An antibody Fv against a Heliorestis convoluta nucleotidyltransferase domain-containing protein

The binder covers a helix, the loop after it and a short strand on a nucleotidyltransferase domain-containing protein from Heliorestis convoluta. The helix mixes hydrophobic and charged side chains, while the loop is rich in acidic ones. All structures and changes in binding here come from computation, with no measurement behind them.

Target sequence: MLPYEKDINKIRSQLIEKFNPIDIILFGSCAKKRVRRGSDIDLCIIISTKNKRETTMEMYLAIESDIDIDFVLFTPDEWLTYKEDLTTFAGLIHRTGVSILDRYSEI

Starting Fv: VH: QVQLQQPGAELVKPGASVKLSCKASGYISTSDLFHWVKQRPGRGLEWIGRIRFFSGFTKYNEKFKSKATLTVDKPSSTAYMQLSSLTSEDSAVYYCARAIVSGGKLSHYWGQGTTLTVSS VL: QAVVTQESALTTSPGETVTLTCRSSTGAVADKMFANWVQEKPDHLFTGLIGGTSNRTPGVPARFSGSLIGDKAALTITGAQTEDEAIYFCALLYKRHLVFGGGTKLTVL

The two are predicted to dock like this:
Amino acid sequence: MLPYEKDINKIRSQLIEKFNPIDIILFGSCAKKRVRRGSDIDLCIIISTKNKRETTMEMYLAIESDIDIDFVLFTPDEWLTYKEDLTTFAGLIHRTGVSILDRYSEI
Amino acid sequence: QVQLQQPGAELVKPGASVKLSCKASGYISTSDLFHWVKQRPGRGLEWIGRIRFFSGFTKYNEKFKSKATLTVDKPSSTAYMQLSSLTSEDSAVYYCARAIVSGGKLSHYWGQGTTLTVSS
Amino acid sequence: QAVVTQESALTTSPGETVTLTCRSSTGAVADKMFANWVQEKPDHLFTGLIGGTSNRTPGVPARFSGSLIGDKAALTITGAQTEDEAIYFCALLYKRHLVFGGGTKLTVL
Repeated sequence: MLPYEKDINKIRSQLIEKFNPIDIILFGSCAKKRVRRGSDIDLCIIISTKNKRETTMEMYLAIESDIDIDFVLFTPDEWLTYKEDLTTFAGLIHRTGVSILDRYSEI
Repeated sequence: QVQLQQPGAELVKPGASVKLSCKASGYISTSDLFHWVKQRPGRGLEWIGRIRFFSGFTKYNEKFKSKATLTVDKPSSTAYMQLSSLTSEDSAVYYCARAIVSGGKLSHYWGQGTTLTVSS
Repeated sequence: QAVVTQESALTTSPGETVTLTCRSSTGAVADKMFANWVQEKPDHLFTGLIGGTSNRTPGVPARFSGSLIGDKAALTITGAQTEDEAIYFCALLYKRHLVFGGGTKLTVL
């Protein structure tokens, strides 16, 4: 069973419906399958927006979850610029995360 | 024009429950959140929790999870907070506050509060 | 168990610019904390001023502005007026849990 599987899929569905992101990337403890009580769900959202701060605020307020979520947003241009740079947070996420845009499930 | 109407005062006995109301005027969007806040003299403001009006989804301050229950009644445009097993520690002014997010902008509007007195 | 700290009292004069601050015990106030500012006047009259760090609620006078300054959230009153004498609370969002500061009593002489 994947960590927080039902919760993550509910969050995923809300993000797609309300924000239509280009990608949703699970990272951190859930992606490493090292979840403990109180662990956050760490999500990197690739999204077209003119203002990441406002979009981030909208996500924190709009997404309904019993588990705390930590959102990190990149525009597509930022993601393409930095995802291959191993010294950046985007590079770390790209190397260690898993896309869940299609679904968070066991293959 | 956004207004929140709360009763001015409630007097209740220890051990009872009370249901405090917060009636909103005007349009309520699907994204609107209603917060509840406790104020005691010298204790500042304490966040009790919030409810999304249209979905009924709640988030509580852990301190208040066993004390407060948030609900909504959509036909009357009214948010409710029920407080149970009342003690003198529950005597306070209770505010509702409506948070509205539109176009990435957050606005908030406050009721004038209900003074709850828990007295034998 | 985060604590939000504000100046207990500040004094200003009509026409002056005054800045109230809001500090988090967890470190610098981050963009994700979306500071809120509310004004309390006598008889429990609460008016929401600022949401989302800098968003002025419609109807709030333009002299009120919100920002991040250094490690703190800030409420700036540009050209304070005698009616601005009030208690000002900030609230910081810690994920989805709000914590209020103790409030700043602003006196306008």

Binder residues carry HC (heavy chain) or LC (light chain), and unprefixed residues belong to the target. Numbering is sequential along each chain and follows no antibody scheme. Each candidate is built on the incumbent, the best design so far, and compared with it.

HC p.Leu106Val, in CDR-H3, is predicted to improve binding. The leucine packs against Met57 on the helix, whereas the shorter valine has no steady contact. Nearby, LC Asp31 gains Met57 and LC Phe34 gains Leu61, though HC Gly104 loses its backbone hydrogen bond to Glu58. The smaller side chain may let the light chain settle against the helix. This candidate becomes the incumbent.

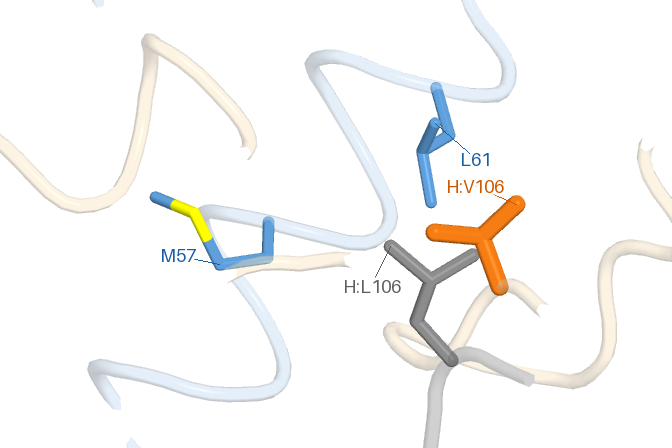
HC p.Leu106Val beside Met57 and Leu61, with the old side chain in gray, the new one in orange and target residues in blue. Only one of the repeated predictions is pictured each time, with dashes for its possible hydrogen bonds; only those that persist from model to model count as bonds in the text.

The binder with LC p.Lys32Phe and LC p.Phe34Leu, both in CDR-L1, is predicted to underperform the incumbent by a wide margin. LC Phe32 still lies against Tyr60 but cannot make the lysine's salt bridge to Asp70. LC Leu34 keeps Met57 and Leu61 and lets go of Tyr60. Either loss could matter.

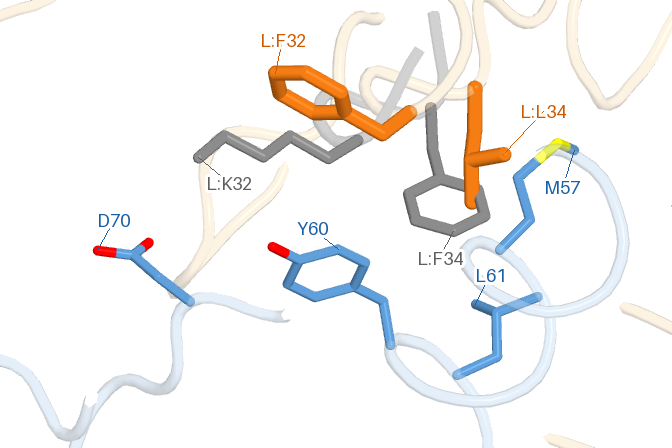
LC p.Phe34Leu and LC p.Lys32Phe with Met57, Tyr60, Leu61 and Asp70.

For HC p.Ser55Gly with LC p.Phe34Met, the predicted binding verdict is unfavorable. Glycine removes the CDR-H2 hydroxyl that hydrogen-bonds to Glu64, and methionine touches Met57 and Leu61 without the ring's contact with Tyr60. A new salt bridge from HC Arg50 to Glu64 apparently does not compensate.

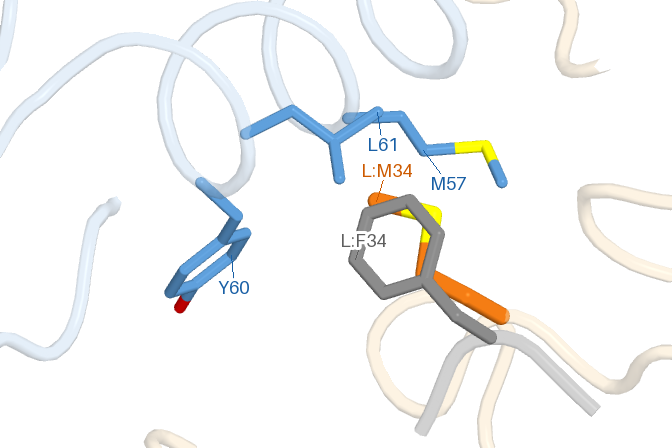
LC p.Phe34Met with Met57, Tyr60 and Leu61.

HC p.Phe57Val, in CDR-H2, is expected to impair binding. The phenyl ring spans Glu64, Ser65 and Asp66, while valine reaches only Glu64, and HC Ser55 loses its hydrogen bond. HC Arg50 and HC Lys59 pick up salt bridges, so the result suggests that broad coverage of this loop is worth more than extra charge pairs.

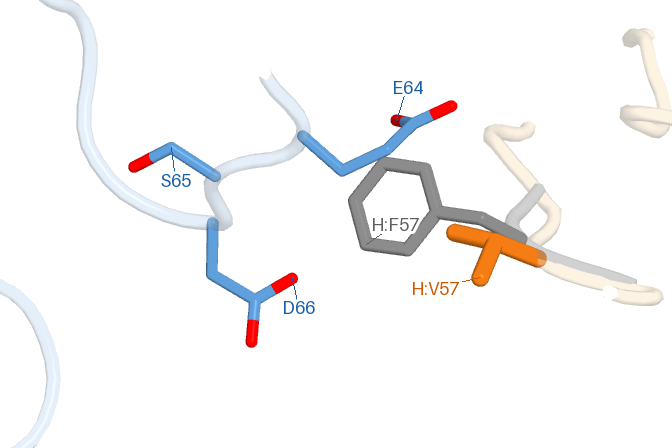
HC p.Phe57Val with Glu64, Ser65 and Asp66.

The binder with LC p.Phe34Trp is expected to fall far short of the incumbent. The indole keeps Met57 and Tyr60 and trades Leu61 for Thr56, while LC Asp31 comes off Met57. Several contacts appear elsewhere, so contacts alone do not explain the size of the drop. The double ring may be too bulky here.

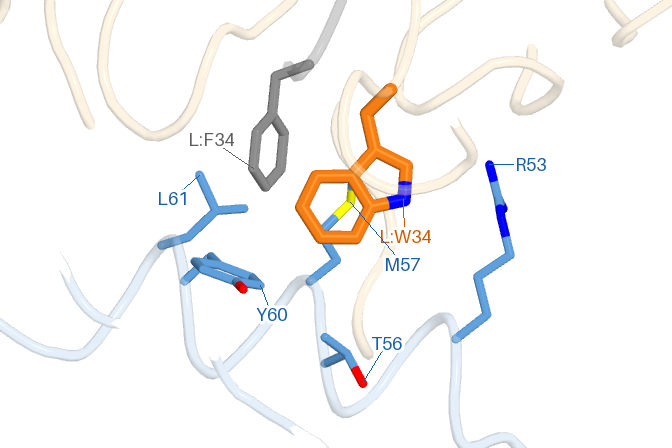
LC p.Phe34Trp with Arg53, Thr56, Met57, Tyr60 and Leu61.

With HC p.Phe57Leu and LC p.Thr53Gln, the computed verdict is strongly unfavorable. Like valine, leucine holds only Glu64, and the HC Ser55 hydrogen bond again disappears. LC position 53, in CDR-L2, only grazes Arg53 before and after. The lost ring is the more visible cause, but the two substitutions are not tested apart.

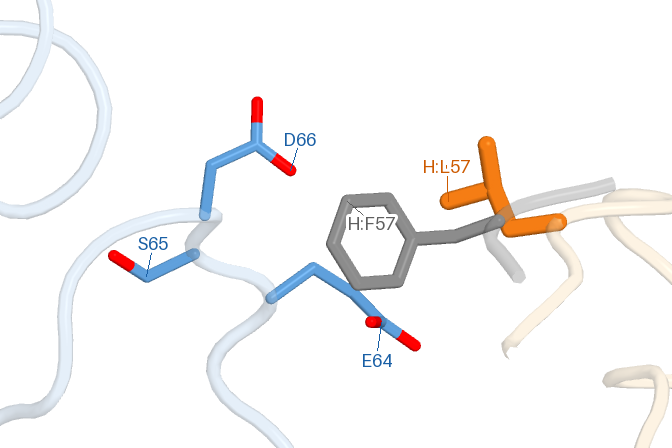
HC p.Phe57Leu with Glu64, Ser65 and Asp66.

HC p.Ser55Gly together with LC p.Asp31Ser is predicted to weaken binding. The serine's bond to Glu64 goes again, and HC Phe57 slips off Ser65. In CDR-L1, the aspartate's packing and salt bridge with Arg53 vanish, leaving LC Ser31 touching only Met57. Polar contacts are thus lost at both ends of the site, and either may be responsible.

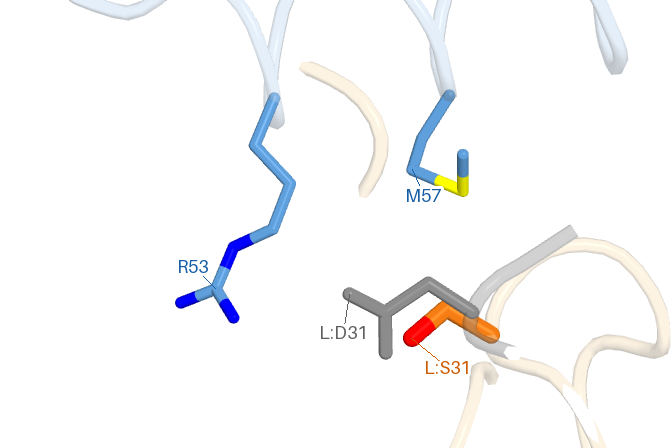
LC p.Asp31Ser with Arg53 and Met57.

The binder with LC p.Arg96Gln, in CDR-L3, is predicted to outbind the incumbent. The arginine's salt bridge to Asp68 gives way to hydrogen bonds with Asp68 and the backbone of Ser65. A shorter amide that can both donate and accept hydrogen bonds seems to fit this loop better, despite its acidity. The glutamine is carried forward alongside HC Val106.

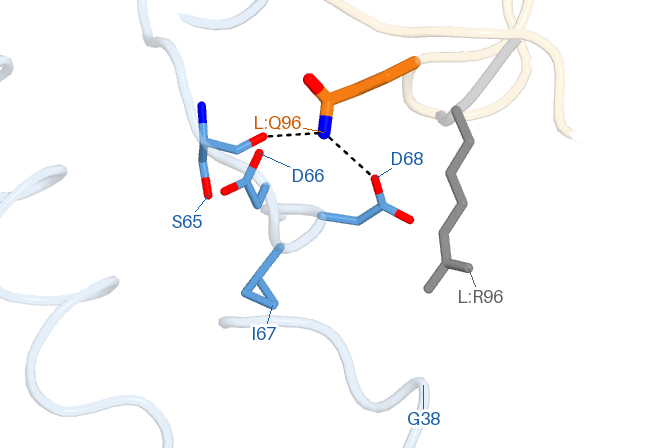
LC p.Arg96Gln with Gly38, Ser65, Asp66, Ile67 and Asp68.

Looking at HC p.Ser55Glu, the modelled binding verdict is strongly unfavorable. The glutamate pairs with Lys18 instead of bonding to Glu64, and HC Arg52 loses its own salt bridge to Glu64. Replacing a small hydrogen-bond donor with a like charge plausibly disrupts the whole cluster around that carboxylate.

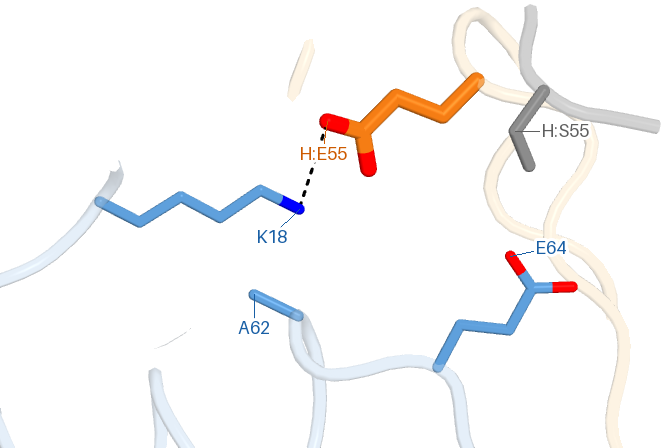
HC p.Ser55Glu with Lys18, Ala62 and Glu64.

LC p.Phe34Tyr makes little difference to predicted binding. The ring keeps Met57 and Tyr60, exchanges Leu61 for Arg53, and adds hydrogen bonds to the backbone of Arg53 and Met57. Those bonds may only repay the cost of taking a hydroxyl out of water. The incumbent keeps its phenylalanine.

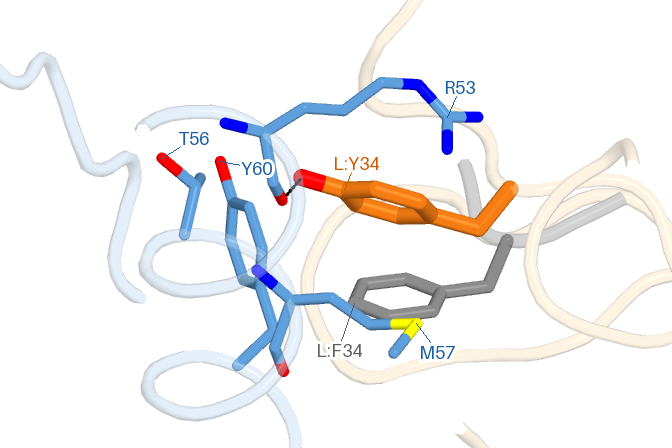
LC p.Phe34Tyr with Arg53, Thr56, Met57 and Tyr60, the old binder overlaid on the new pose.

The binder with HC p.Arg52Gln, in CDR-H2, is predicted to trail the incumbent badly. The arginine hydrogen-bonds to the backbone of Leu61 near the end of the helix and forms a salt bridge with Glu64. Glutamine does neither and bonds to Lys18 instead. This position appears to need the guanidinium's reach and charge.

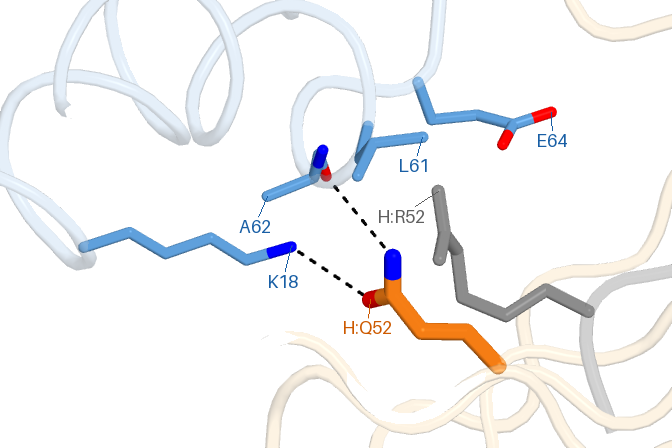
HC p.Arg52Gln with Lys18, Leu61, Ala62 and Glu64.

For HC p.Phe57Tyr with HC p.Gly104Asp, the predicted verdict is strongly unfavorable. The tyrosine still packs on Glu64 and Ser65 and adds hydrogen bonds to Ser65 and Asp66. In CDR-H3, a glycine that skims the helix becomes an aspartate that touches Glu54 and pairs with Arg53, while LC Phe34 loses Tyr60. The added contacts do not explain the result. Repulsion from Glu54 or lost backbone flexibility could contribute, but neither substitution is isolated.

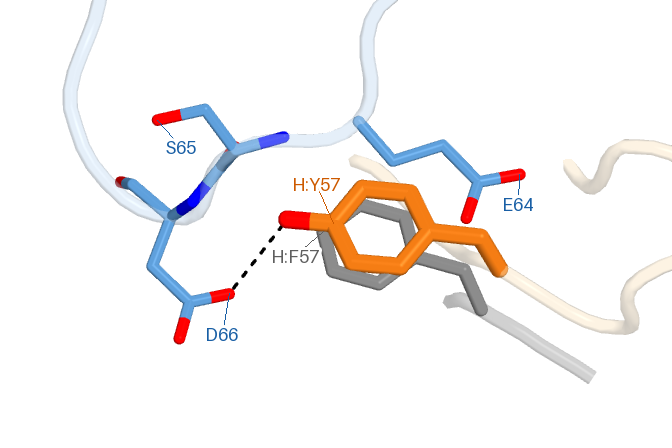
HC p.Phe57Tyr with Glu64, Ser65 and Asp66.

LC p.Phe34Asp with LC p.Gln96Ser is expected to impair binding. The aspartate keeps Met57 but gives up Tyr60 and Leu61, and it takes over the Arg53 salt bridge from LC Asp31. The serine bonds to the Tyr60 backbone in place of Ser65 and Asp68. Thinner cover on the helix and the lost loop bonds are both plausible costs.

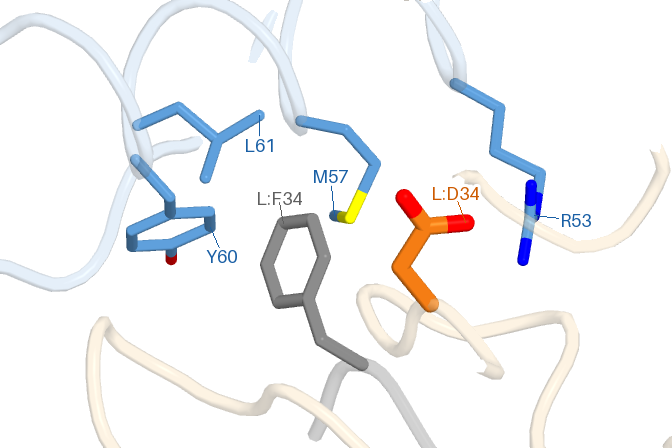
LC p.Phe34Asp with Arg53, Met57, Tyr60 and Leu61.

The binder with LC p.Leu93Met and LC p.His97Arg is predicted to outbind the incumbent. Neither original CDR-L3 residue has a steady contact, whereas the methionine packs against Leu61 and the arginine forms a salt bridge with Asp68. CDR-L1 also rearranges: the backbones of LC Val29 and LC Ala30 bond to Arg53, the LC Asp31 salt bridge goes, and LC Lys32 and LC Phe34 leave Tyr60. Both substitutions join the incumbent.

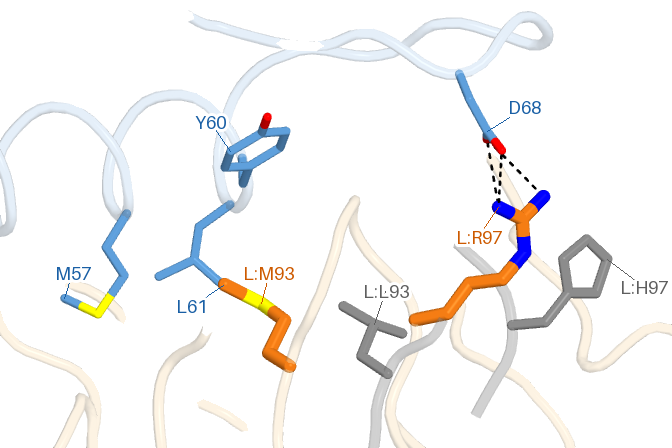
LC p.Leu93Met and LC p.His97Arg with Met57, Tyr60, Leu61 and Asp68.

Looking at HC p.Ser55Phe, the computed verdict is strongly unfavorable. The ring cannot replace the hydrogen bond to Glu64 and finds no steady contact. The pose shifts, HC Phe57 leaves Ser65 and Asp66, and HC Arg52 loses its bond to the Ala62 backbone. Every replacement tried for this serine forfeits the Glu64 bond, which points to a need for a small donor.

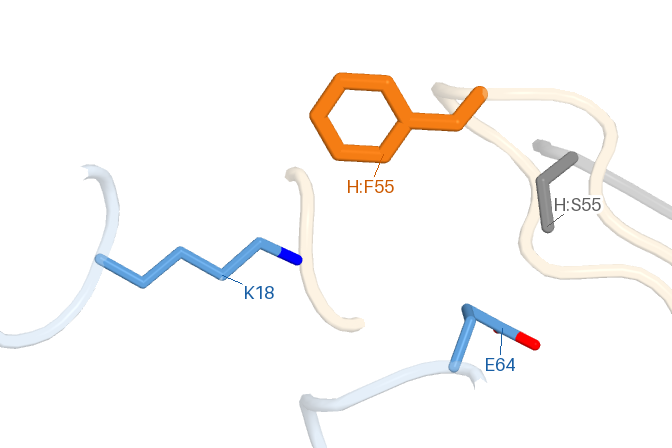
HC p.Ser55Phe with Lys18 and Glu64.

HC p.Val106Tyr with LC p.Met33His is predicted to reduce binding. In the current incumbent the valine touches both Met57 and Leu61, but tyrosine keeps only Leu61. The histidine lacks the backbone hydrogen bond that LC Met33 makes to Arg53, and HC Arg52 and HC Gly104 also lose bonds to the helix. Crowding at HC position 106 would fit the earlier gain from shortening it, though the histidine may share the blame.

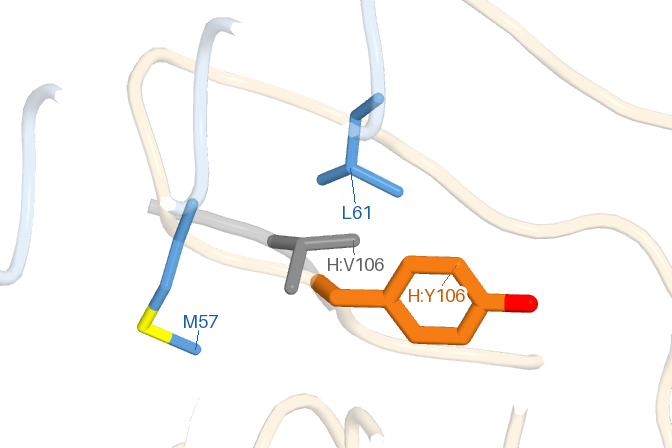
HC p.Val106Tyr with Met57 and Leu61.

The binder with LC p.Met93Leu, a reversion, is predicted to roughly match the incumbent. Leucine now packs against Leu61 just as methionine does. This suggests that LC Arg97 supplies most of the gain from the earlier pair. The incumbent retains the methionine.

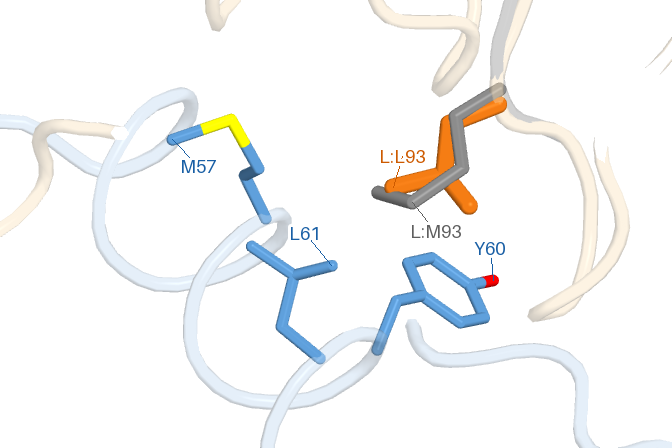
LC p.Met93Leu with Met57, Tyr60 and Leu61.

The best design overall carries HC p.Leu106Val, LC p.Leu93Met, LC p.Arg96Gln and LC p.His97Arg. It is predicted to bind far better than the starting Fv, with a confidently modelled interface.

Final Fv: VH: QVQLQQPGAELVKPGASVKLSCKASGYISTSDLFHWVKQRPGRGLEWIGRIRFFSGFTKYNEKFKSKATLTVDKPSSTAYMQLSSLTSEDSAVYYCARAIVSGGKVSHYWGQGTTLTVSS VL: QAVVTQESALTTSPGETVTLTCRSSTGAVADKMFANWVQEKPDHLFTGLIGGTSNRTPGVPARFSGSLIGDKAALTITGAQTEDEAIYFCALMYKQRLVFGGGTKLTVL

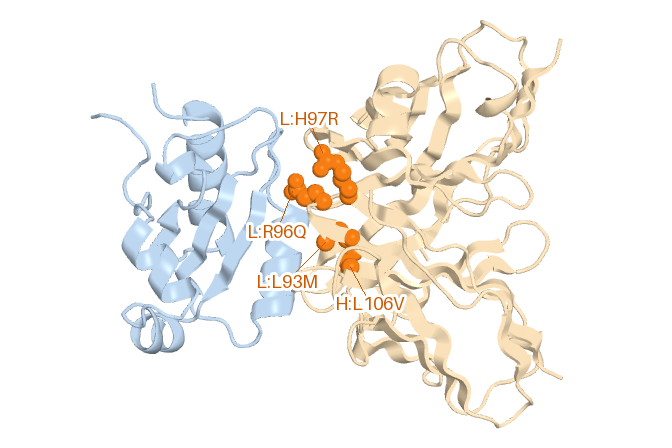
The final complex, with the target in pale blue, the binder in pale orange and side chains that differ from the start as orange spheres.

On the helix, the predictions favor moderately sized hydrophobic side chains over Met57 and Leu61: valine at HC 106, methionine or leucine at LC 93, and phenylalanine or tyrosine at LC 34. Arg53 is held largely by the CDR-L1 backbone. Around Glu64 they favor HC Arg52 for charge and backbone bonding, HC Ser55 as a small donor, and HC Phe57 as a flat cover for the loop. Further along, they favor a neutral amide at LC 96, which ends up bonding to the backbone of Tyr60 and Ile63, and arginine at LC 97 facing Asp68. LC Lys95 and LC Lys32 pair with Asp40 and Asp70, although neither is tested alone.

The predictions argue against tryptophan at LC 34, acid or bulk at HC 55, a smaller aliphatic residue at HC 57, and trading HC Arg52 for glutamine. New salt bridges generally fail to rescue a candidate that disturbs these contacts.